Reshaping a nanobody against a type VI secretion protein

The target was a type VI secretion protein from Alcaligenaceae: MKQPVRISFVFLFAALAACTSAPSPQAADALQQVRDEYAASQFGAVARTVATSDALATAPTPMRVEALKLQAFSYCVIGYRQLCEDSFARILQLQPSFELAPNETGHPQWGPAFRSAKAAQVH

The starting binder was a nanobody, numbered sequentially along its chain: QVQLVESGGGSVQAGGSLRLSCAASGVWSDIFMMGWFRQAPGKQREFVAAILLKNGSTYYADSVKGRFTITRDNAKNTMYLQMDSLKPEDTAVYYCNALFWDHDDDAETYWGQGTQVTVSS

Predicted starting complex, target first:
Amino acid sequence: MKQPVRISFVFLFAALAACTSAPSPQAADALQQVRDEYAASQFGAVARTVATSDALATAPTPMRVEALKLQAFSYCVIGYRQLCEDSFARILQLQPSFELAPNETGHPQWGPAFRSAKAAQVH
Amino acid sequence: QVQLVESGGGSVQAGGSLRLSCAASGVWSDIFMMGWFRQAPGKQREFVAAILLKNGSTYYADSVKGRFTITRDNAKNTMYLQMDSLKPEDTAVYYCNALFWDHDDDAETYWGQGTQVTVSS
Repeated sequence: MKQPVRISFVFLFAALAACTSAPSPQAADALQQVRDEYAASQFGAVARTVATSDALATAPTPMRVEALKLQAFSYCVIGYRQLCEDSFARILQLQPSFELAPNETGHPQWGPAFRSAKAAQVH
Repeated sequence: QVQLVESGGGSVQAGGSLRLSCAASGVWSDIFMMGWFRQAPGKQREFVAAILLKNGSTYYADSVKGRFTITRDNAKNTMYLQMDSLKPEDTAVYYCNALFWDHDDDAETYWGQGTQVTVSS
């Protein structure tokens, strides 16, 4: 009598749900405010909101990078070139591999400012 | 509602110094950032210097770094630009700018009328 070997597949889905917490509601609201201000061409408001939001300052890196990018764009559009470059430099400190999107790189104001910040990046 | 009045422009020989002033009328405490821009005849307006009023951080265009100094006097609601070692290429109309915030977190930008700086060889 041949006994069949039964292989019980216990699907151990190791839930890589390491207990991740969502970003704070305050950080999400602050980032949405930055987006709305930028879309409304309120560039001074963008710069201030990013500079003064404690919730954004402690937000996950992707959110901080987006906020700083919109701040850099805002500074460049209103002609504050060195603050634009400083905002890009702060992005590169958080995420050294950061690149502008293809539809962003050619902009006449922040395109050159981003390239200057990248060139000033050490190592 | 905010008005910016530039003063202190004039003519000077190369190597000379001038001090520009920008007096703000209205609510000084609501200004986030102040800056100086300049426009030479036939050229686009360019950034010169800025100061963040809350913490005093300063920023300069590469072409003026080490020669120009931006400062503020909160008691007089006035920003200054000390311009030393002036060159003929510094000849321009200099404009004061303020980034203003209001009660609704909307910021506005205000421009002065400009002051002429002429640097002769």

Every structure and every change in binding was computed, not measured.

The first variant changed binder phenylalanine 32 to tryptophan, leucine 99 to aspartate and aspartate 105 to glutamate. Phe32 in CDR1 had rested against target Ala47, Arg48 and Ala51, and Leu99 in CDR3 against target Ile78 and Tyr80; Asp105 had no steady partner. The predicted interaction was far weaker than the starting design's. No reliable binding mode emerged, perhaps because a charge now faced hydrophobic side chains.

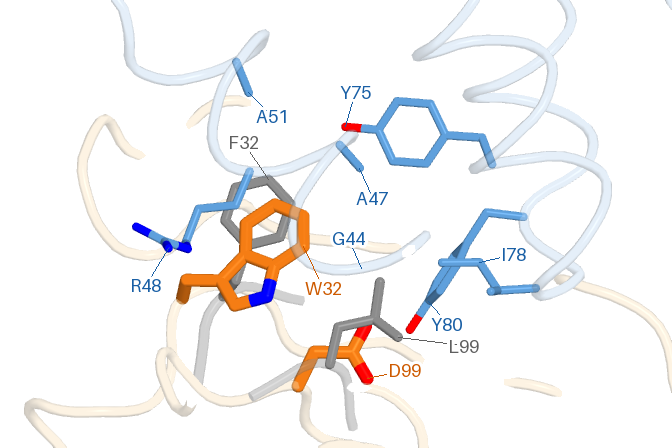
Phenylalanine 32 to tryptophan and leucine 99 to aspartate (old side chains gray, new orange), near target Arg48, Ile78 and Tyr80 (blue). Each close-up shows one of several predicted models, with close polar atoms joined by dashes; the text goes by what most predictions agree on, which may be fewer bonds.

The second variant changed tryptophan 101 to phenylalanine and aspartate 106 to asparagine in the binder's CDR3. Only Trp101 had made steady contact, with target Arg48. The prediction was essentially unchanged binding, and the starting design remained the running best. Phe101 reached target Gly44, Ala45 and Arg48, while binder Leu99 lost target Tyr80, so gains and losses may have cancelled.

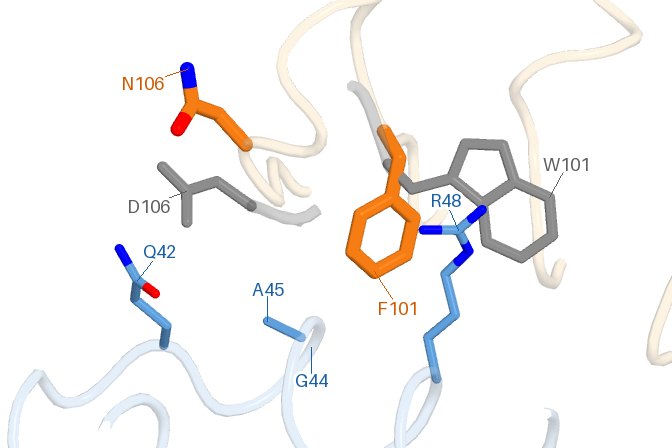
Tryptophan 101 to phenylalanine and aspartate 106 to asparagine, with target Gly44, Ala45 and Arg48.

Next came binder tyrosine 59 to glutamate, asparagine 97 to serine and aspartate 106 to glutamate. Tyr59 in CDR2 had covered target Gln82, Leu83 and Asp86, Asn97 had hydrogen-bonded to target Tyr80, and Asp106 had been free. This binder was modelled to hold far more loosely and could not be placed reliably. Glutamate may have repelled target Asp86, and serine may have been too short to keep the hydrogen bond.

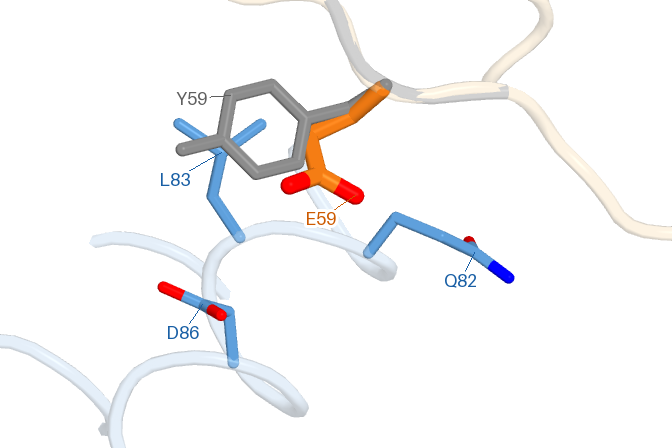
Tyrosine 59 to glutamate, laid onto the earlier pose beside target Gln82, Leu83 and Asp86.

The fourth variant changed binder glycine 35 to tyrosine, leucine 99 to asparagine and aspartate 102 to glutamate. Gly35 had grazed target Tyr80, Leu99 had met target Ile78 and Tyr80, and Asp102 had brushed target Arg48. Expected binding was far weaker than the running best's. Without a dependable structure, crowding and lost hydrophobic contact around target Tyr80 were only plausible explanations.

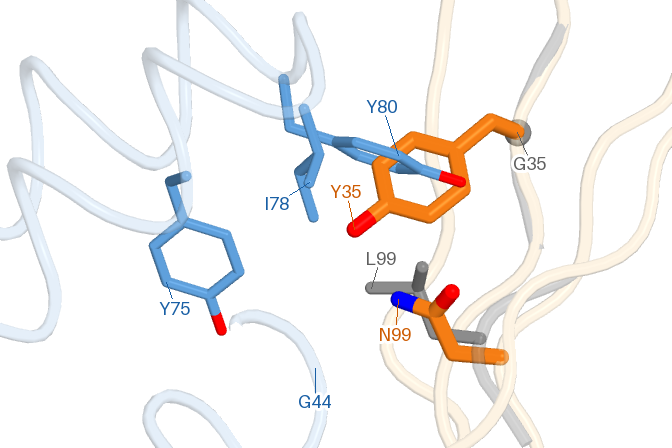
Leucine 99 to asparagine and glycine 35 to tyrosine, laid onto the earlier pose near target Ile78 and Tyr80.

The fifth variant changed binder phenylalanine 32 to valine, methionine 34 to tyrosine and aspartate 105 to asparagine. Phe32 had lain on the target helix bearing Arg48, Met34 had skimmed target Tyr80, and Asp105 had no lasting contact. The computed interaction was much weaker, with no settled arrangement. Valine possibly covered too little of the helix.

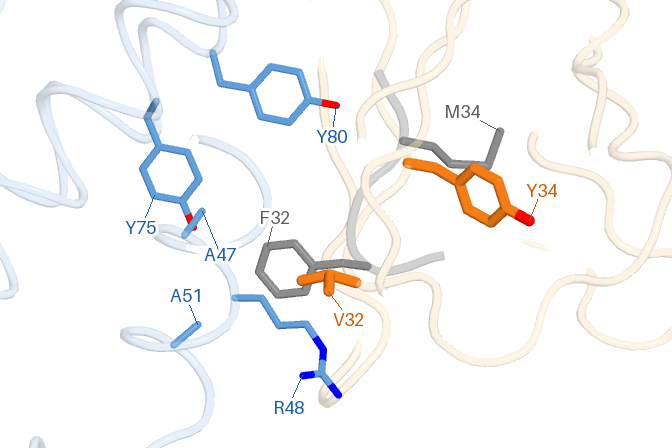
Phenylalanine 32 to valine and methionine 34 to tyrosine, with target Ala47, Arg48, Ala51 and Tyr80.

The sixth variant changed aspartate 104 to proline and glutamate 108 to aspartate, at binder CDR3 positions without steady target contacts. The swaps were predicted to enhance binding, and both entered the running best. Pro104 made a backbone hydrogen bond with target Gln42. Asp108 nestled against target Gln42 and Gly44 and hydrogen-bonded to the backbone of Phe43 and Gly44, while binder Trp101 gained a backbone hydrogen bond with target Arg48. The shorter acid probably suited the start of the target helix, where backbone amides lack partners, and proline may have stiffened the loop.

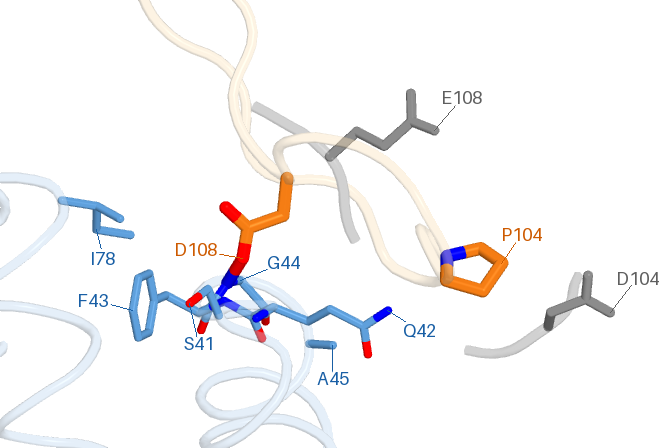
Glutamate 108 to aspartate and aspartate 104 to proline, with target Gln42, Phe43 and Gly44.

The seventh variant changed binder phenylalanine 32 to threonine and tyrosine 59 to tryptophan. Phe32 had touched target Ala47, Arg48 and Ala51, and Tyr59 target Gln82 and Leu83. The modelled grip was looser than the running best's. Thr32 kept only target Arg48, Trp59 met target Leu83 and Asp86, and binder Trp101 lost target Thr52. Uncovering the two alanines was a likely cost.

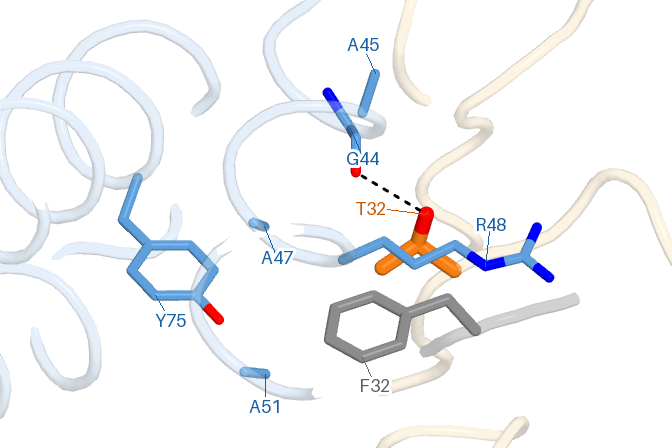
Phenylalanine 32 to threonine, with target Ala47, Arg48 and Ala51.

Binder methionine 33 to serine and alanine 50 to methionine followed. Both old residues had adjoined target Tyr80, and Met33 also target Tyr75 and Leu83. Binding was expected to be far weaker, and no trustworthy complex resulted. Serine may have removed hydrophobic cover while the longer residue 50 crowded the target's Tyr80 ring.

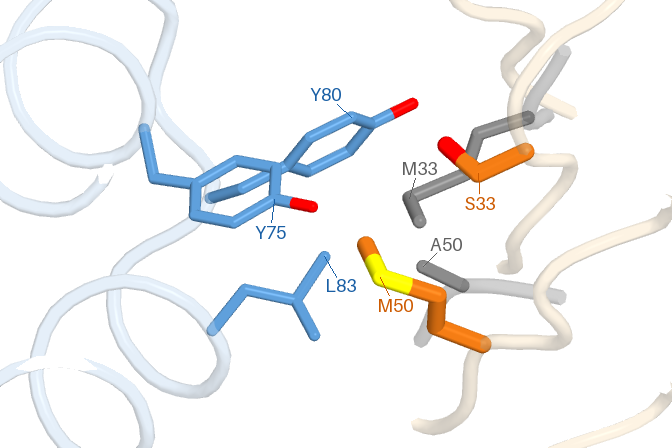
Alanine 50 to methionine and methionine 33 to serine, with target Tyr75, Tyr80 and Leu83.

The ninth variant changed binder methionine 33 to valine, lysine 54 to aspartate and aspartate 106 to threonine. Only Met33 had held steady contacts, with target Tyr75, Tyr80 and Leu83. The predicted interaction was stronger, and all three swaps joined the running best. Val33 retained target Tyr80 and Leu83, Asp54 grazed target Thr52, and Thr106 stayed free. Binder Leu99 traded target Tyr80 for Gly44, Phe32 lost target Ala51, and Trp101 lost its hydrogen bond with target Arg48. These contacts did not explain the gain.

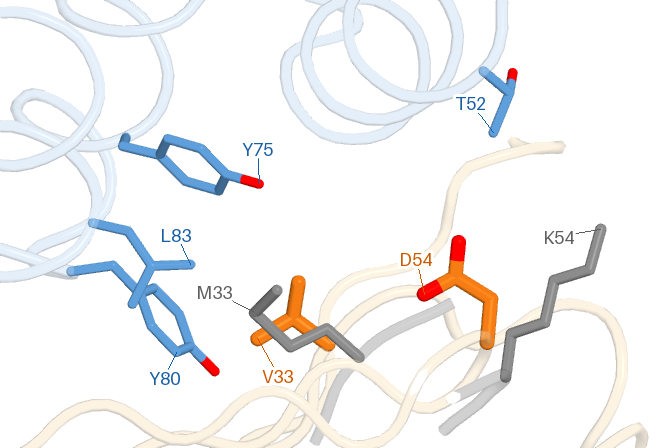
Methionine 33 to valine and lysine 54 to aspartate, with target Thr52, Tyr80 and Leu83.

The tenth variant changed binder leucine 99 to isoleucine, tryptophan 101 to glycine and aspartate 102 to serine. Leu99 had touched target Gly44 and Ile78, Trp101 had leaned on target Arg48, and Asp102 had no regular partner. The calculation indicated enhanced binding, making this the running best. Ile99 added target Tyr80, while Gly101 and Ser102 made only glancing contacts. Binder Asp30 and Phe100 gained backbone hydrogen bonds with target Arg48, and Phe32 regained target Ala51, although Gly35 lost a backbone bond with target Tyr80 and Thr109 left target Ile78. Removing the bulky tryptophan may have let the arginine settle between CDR1 and CDR3.

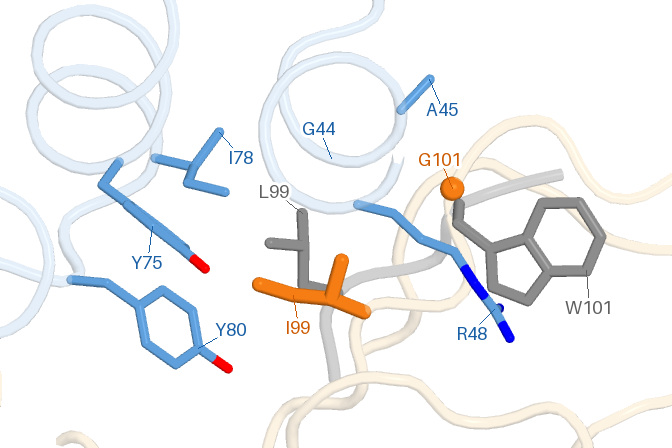
Leucine 99 to isoleucine and tryptophan 101 to glycine, with target Gly44, Arg48, Ile78 and Tyr80.

Next were binder methionine 34 to phenylalanine, glycine 35 to arginine and aspartate 108 to serine. Met34 and Gly35 had brushed target Tyr80, and Asp108 had hydrogen-bonded to the backbone of target Gly44 and Ala45. This variant was modelled to bind far more loosely, without a credible placement. Arginine probably lacked room, and serine may have been a poor substitute for the carboxylate.

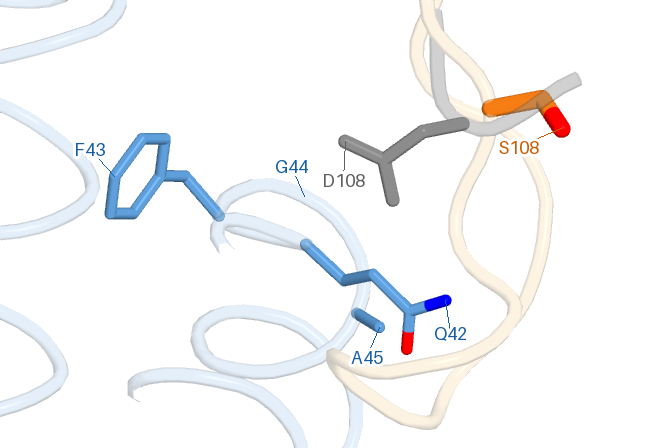
Aspartate 108 to serine, laid onto the earlier pose beside target Gln42, Gly44 and Ala45.

The twelfth variant changed binder phenylalanine 32 to alanine and phenylalanine 100 to leucine. Phe32 had covered target Ala47, Arg48 and Ala51, and Phe100 had made a backbone hydrogen bond with that arginine. Expected binding fell far below the running best's. Ala32 kept only target Arg48, whose hydrogen bonds shifted from binder Asp30 and Phe100 to Ser29 and Ile31. Leu100 merely skimmed target Gly44 and Ala45, and binder Asp108 lost part of its hold there. The two rings may have braced the loops, though their contributions could not be separated.

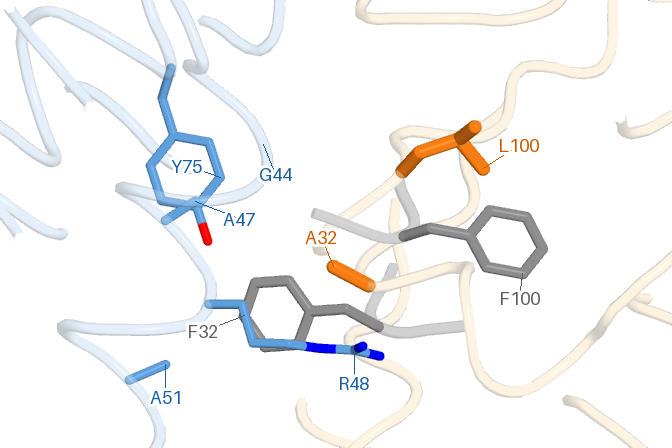
Phenylalanine 32 to alanine and phenylalanine 100 to leucine, with target Ala47, Arg48 and Ala51.

The thirteenth variant changed binder tyrosine 59 to tryptophan, alanine 98 to arginine and isoleucine 99 to phenylalanine. Tyr59 had met target Gln82, Leu83 and Asp86, Ala98 had grazed target Tyr80, and Ile99 had contacted target Gly44, Ile78 and Tyr80. The computed interaction was far weaker and its geometry uncertain. Three larger side chains may have overfilled the interface.

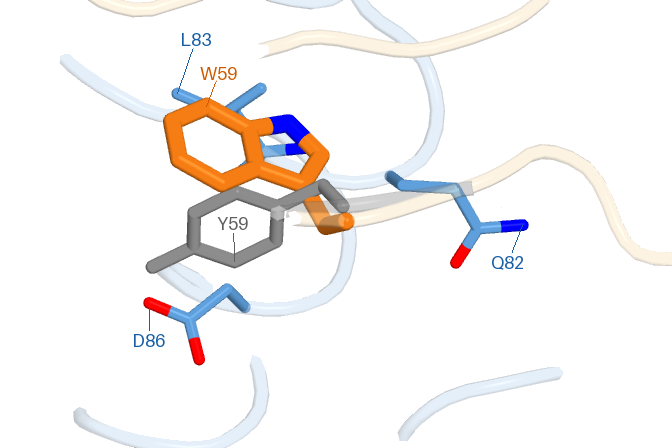
Tyrosine 59 to tryptophan, laid onto the earlier pose beside target Gln82, Leu83 and Asp86.

Another variant changed binder glycine 35 to arginine and tyrosine 59 to proline. Gly35 had lightly touched target Tyr80, and Tyr59 had lain along the target helix bearing Leu83. The swaps were predicted to reduce binding greatly, and no convincing complex formed. Bulk at position 35 was again suspect, and proline may have distorted the binder's backbone.

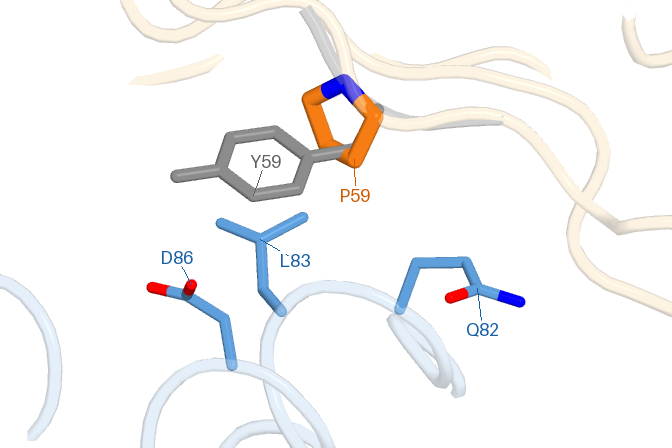
Tyrosine 59 to proline, laid onto the earlier pose beside target Gln82, Leu83 and Asp86.

The fifteenth variant changed binder tyrosine 59 to phenylalanine and glycine 101 to tyrosine. Tyr59 had covered target Gln82, Leu83 and Asp86, while Gly101 had brushed target Gly44 and Ala45. The variant was modelled to bind more loosely than the running best. Phe59 kept the same partners, but Tyr101 leaned on target Arg48, which lost its bonds with binder Asp30 and Phe100. Binder Asp108 also lost its bond with target Ala45. A ring at position 101 probably diverted the arginine, consistent with the earlier tie between tryptophan and phenylalanine.

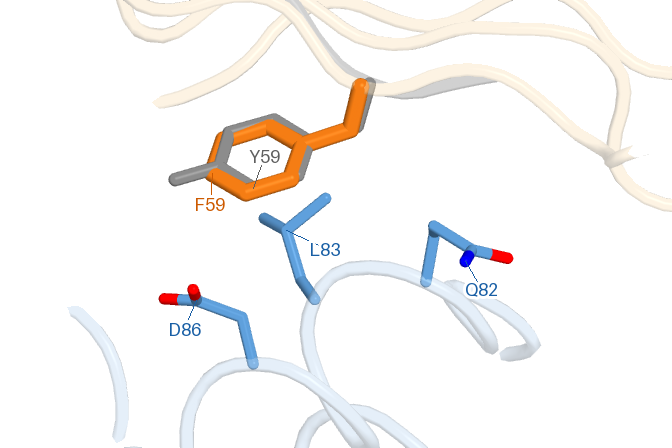
Tyrosine 59 to phenylalanine, with target Gln82, Leu83 and Asp86.

The overall best was the tenth variant, predicted to bind far better than the start and carrying Val33, Asp54, Ile99, Gly101, Ser102, Pro104, Thr106 and Asp108: QVQLVESGGGSVQAGGSLRLSCAASGVWSDIFVMGWFRQAPGKQREFVAAILLDNGSTYYADSVKGRFTITRDNAKNTMYLQMDSLKPEDTAVYYCNAIFGSHPDTADTYWGQGTQVTVSS

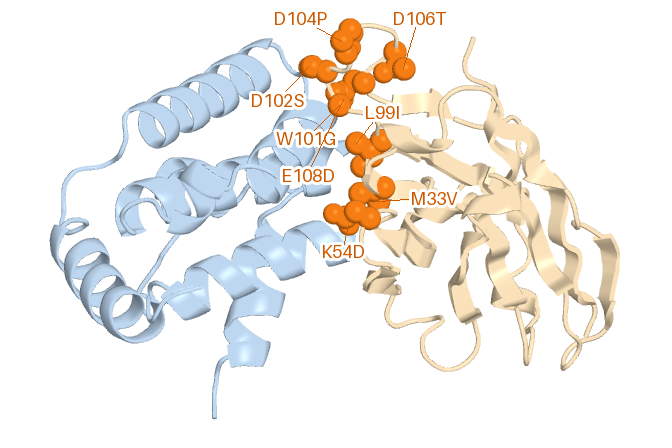
The final complex, with the target pale blue, the binder pale orange and side chains differing from the start as orange spheres.

Because swaps came in groups, preferences at single positions remained inferences. The predictions favored enclosing target Tyr80 with binder aromatics Phe37 and Phe47, compact hydrophobics Val33 and Ile99, small Gly35 and Ala50, and hydrogen-bonding Asn97. They also favored binder Phe32 and Tyr59 against the target helices, Asp108 at the backbone of target Gly44 and Ala45, and Gly101 leaving target Arg48 free to reach the binder's backbone. They disfavored binders with shrunken side chains at 32, polar ones at 99, bulky ones at 35, 50 or 98, or a ring restored at 101.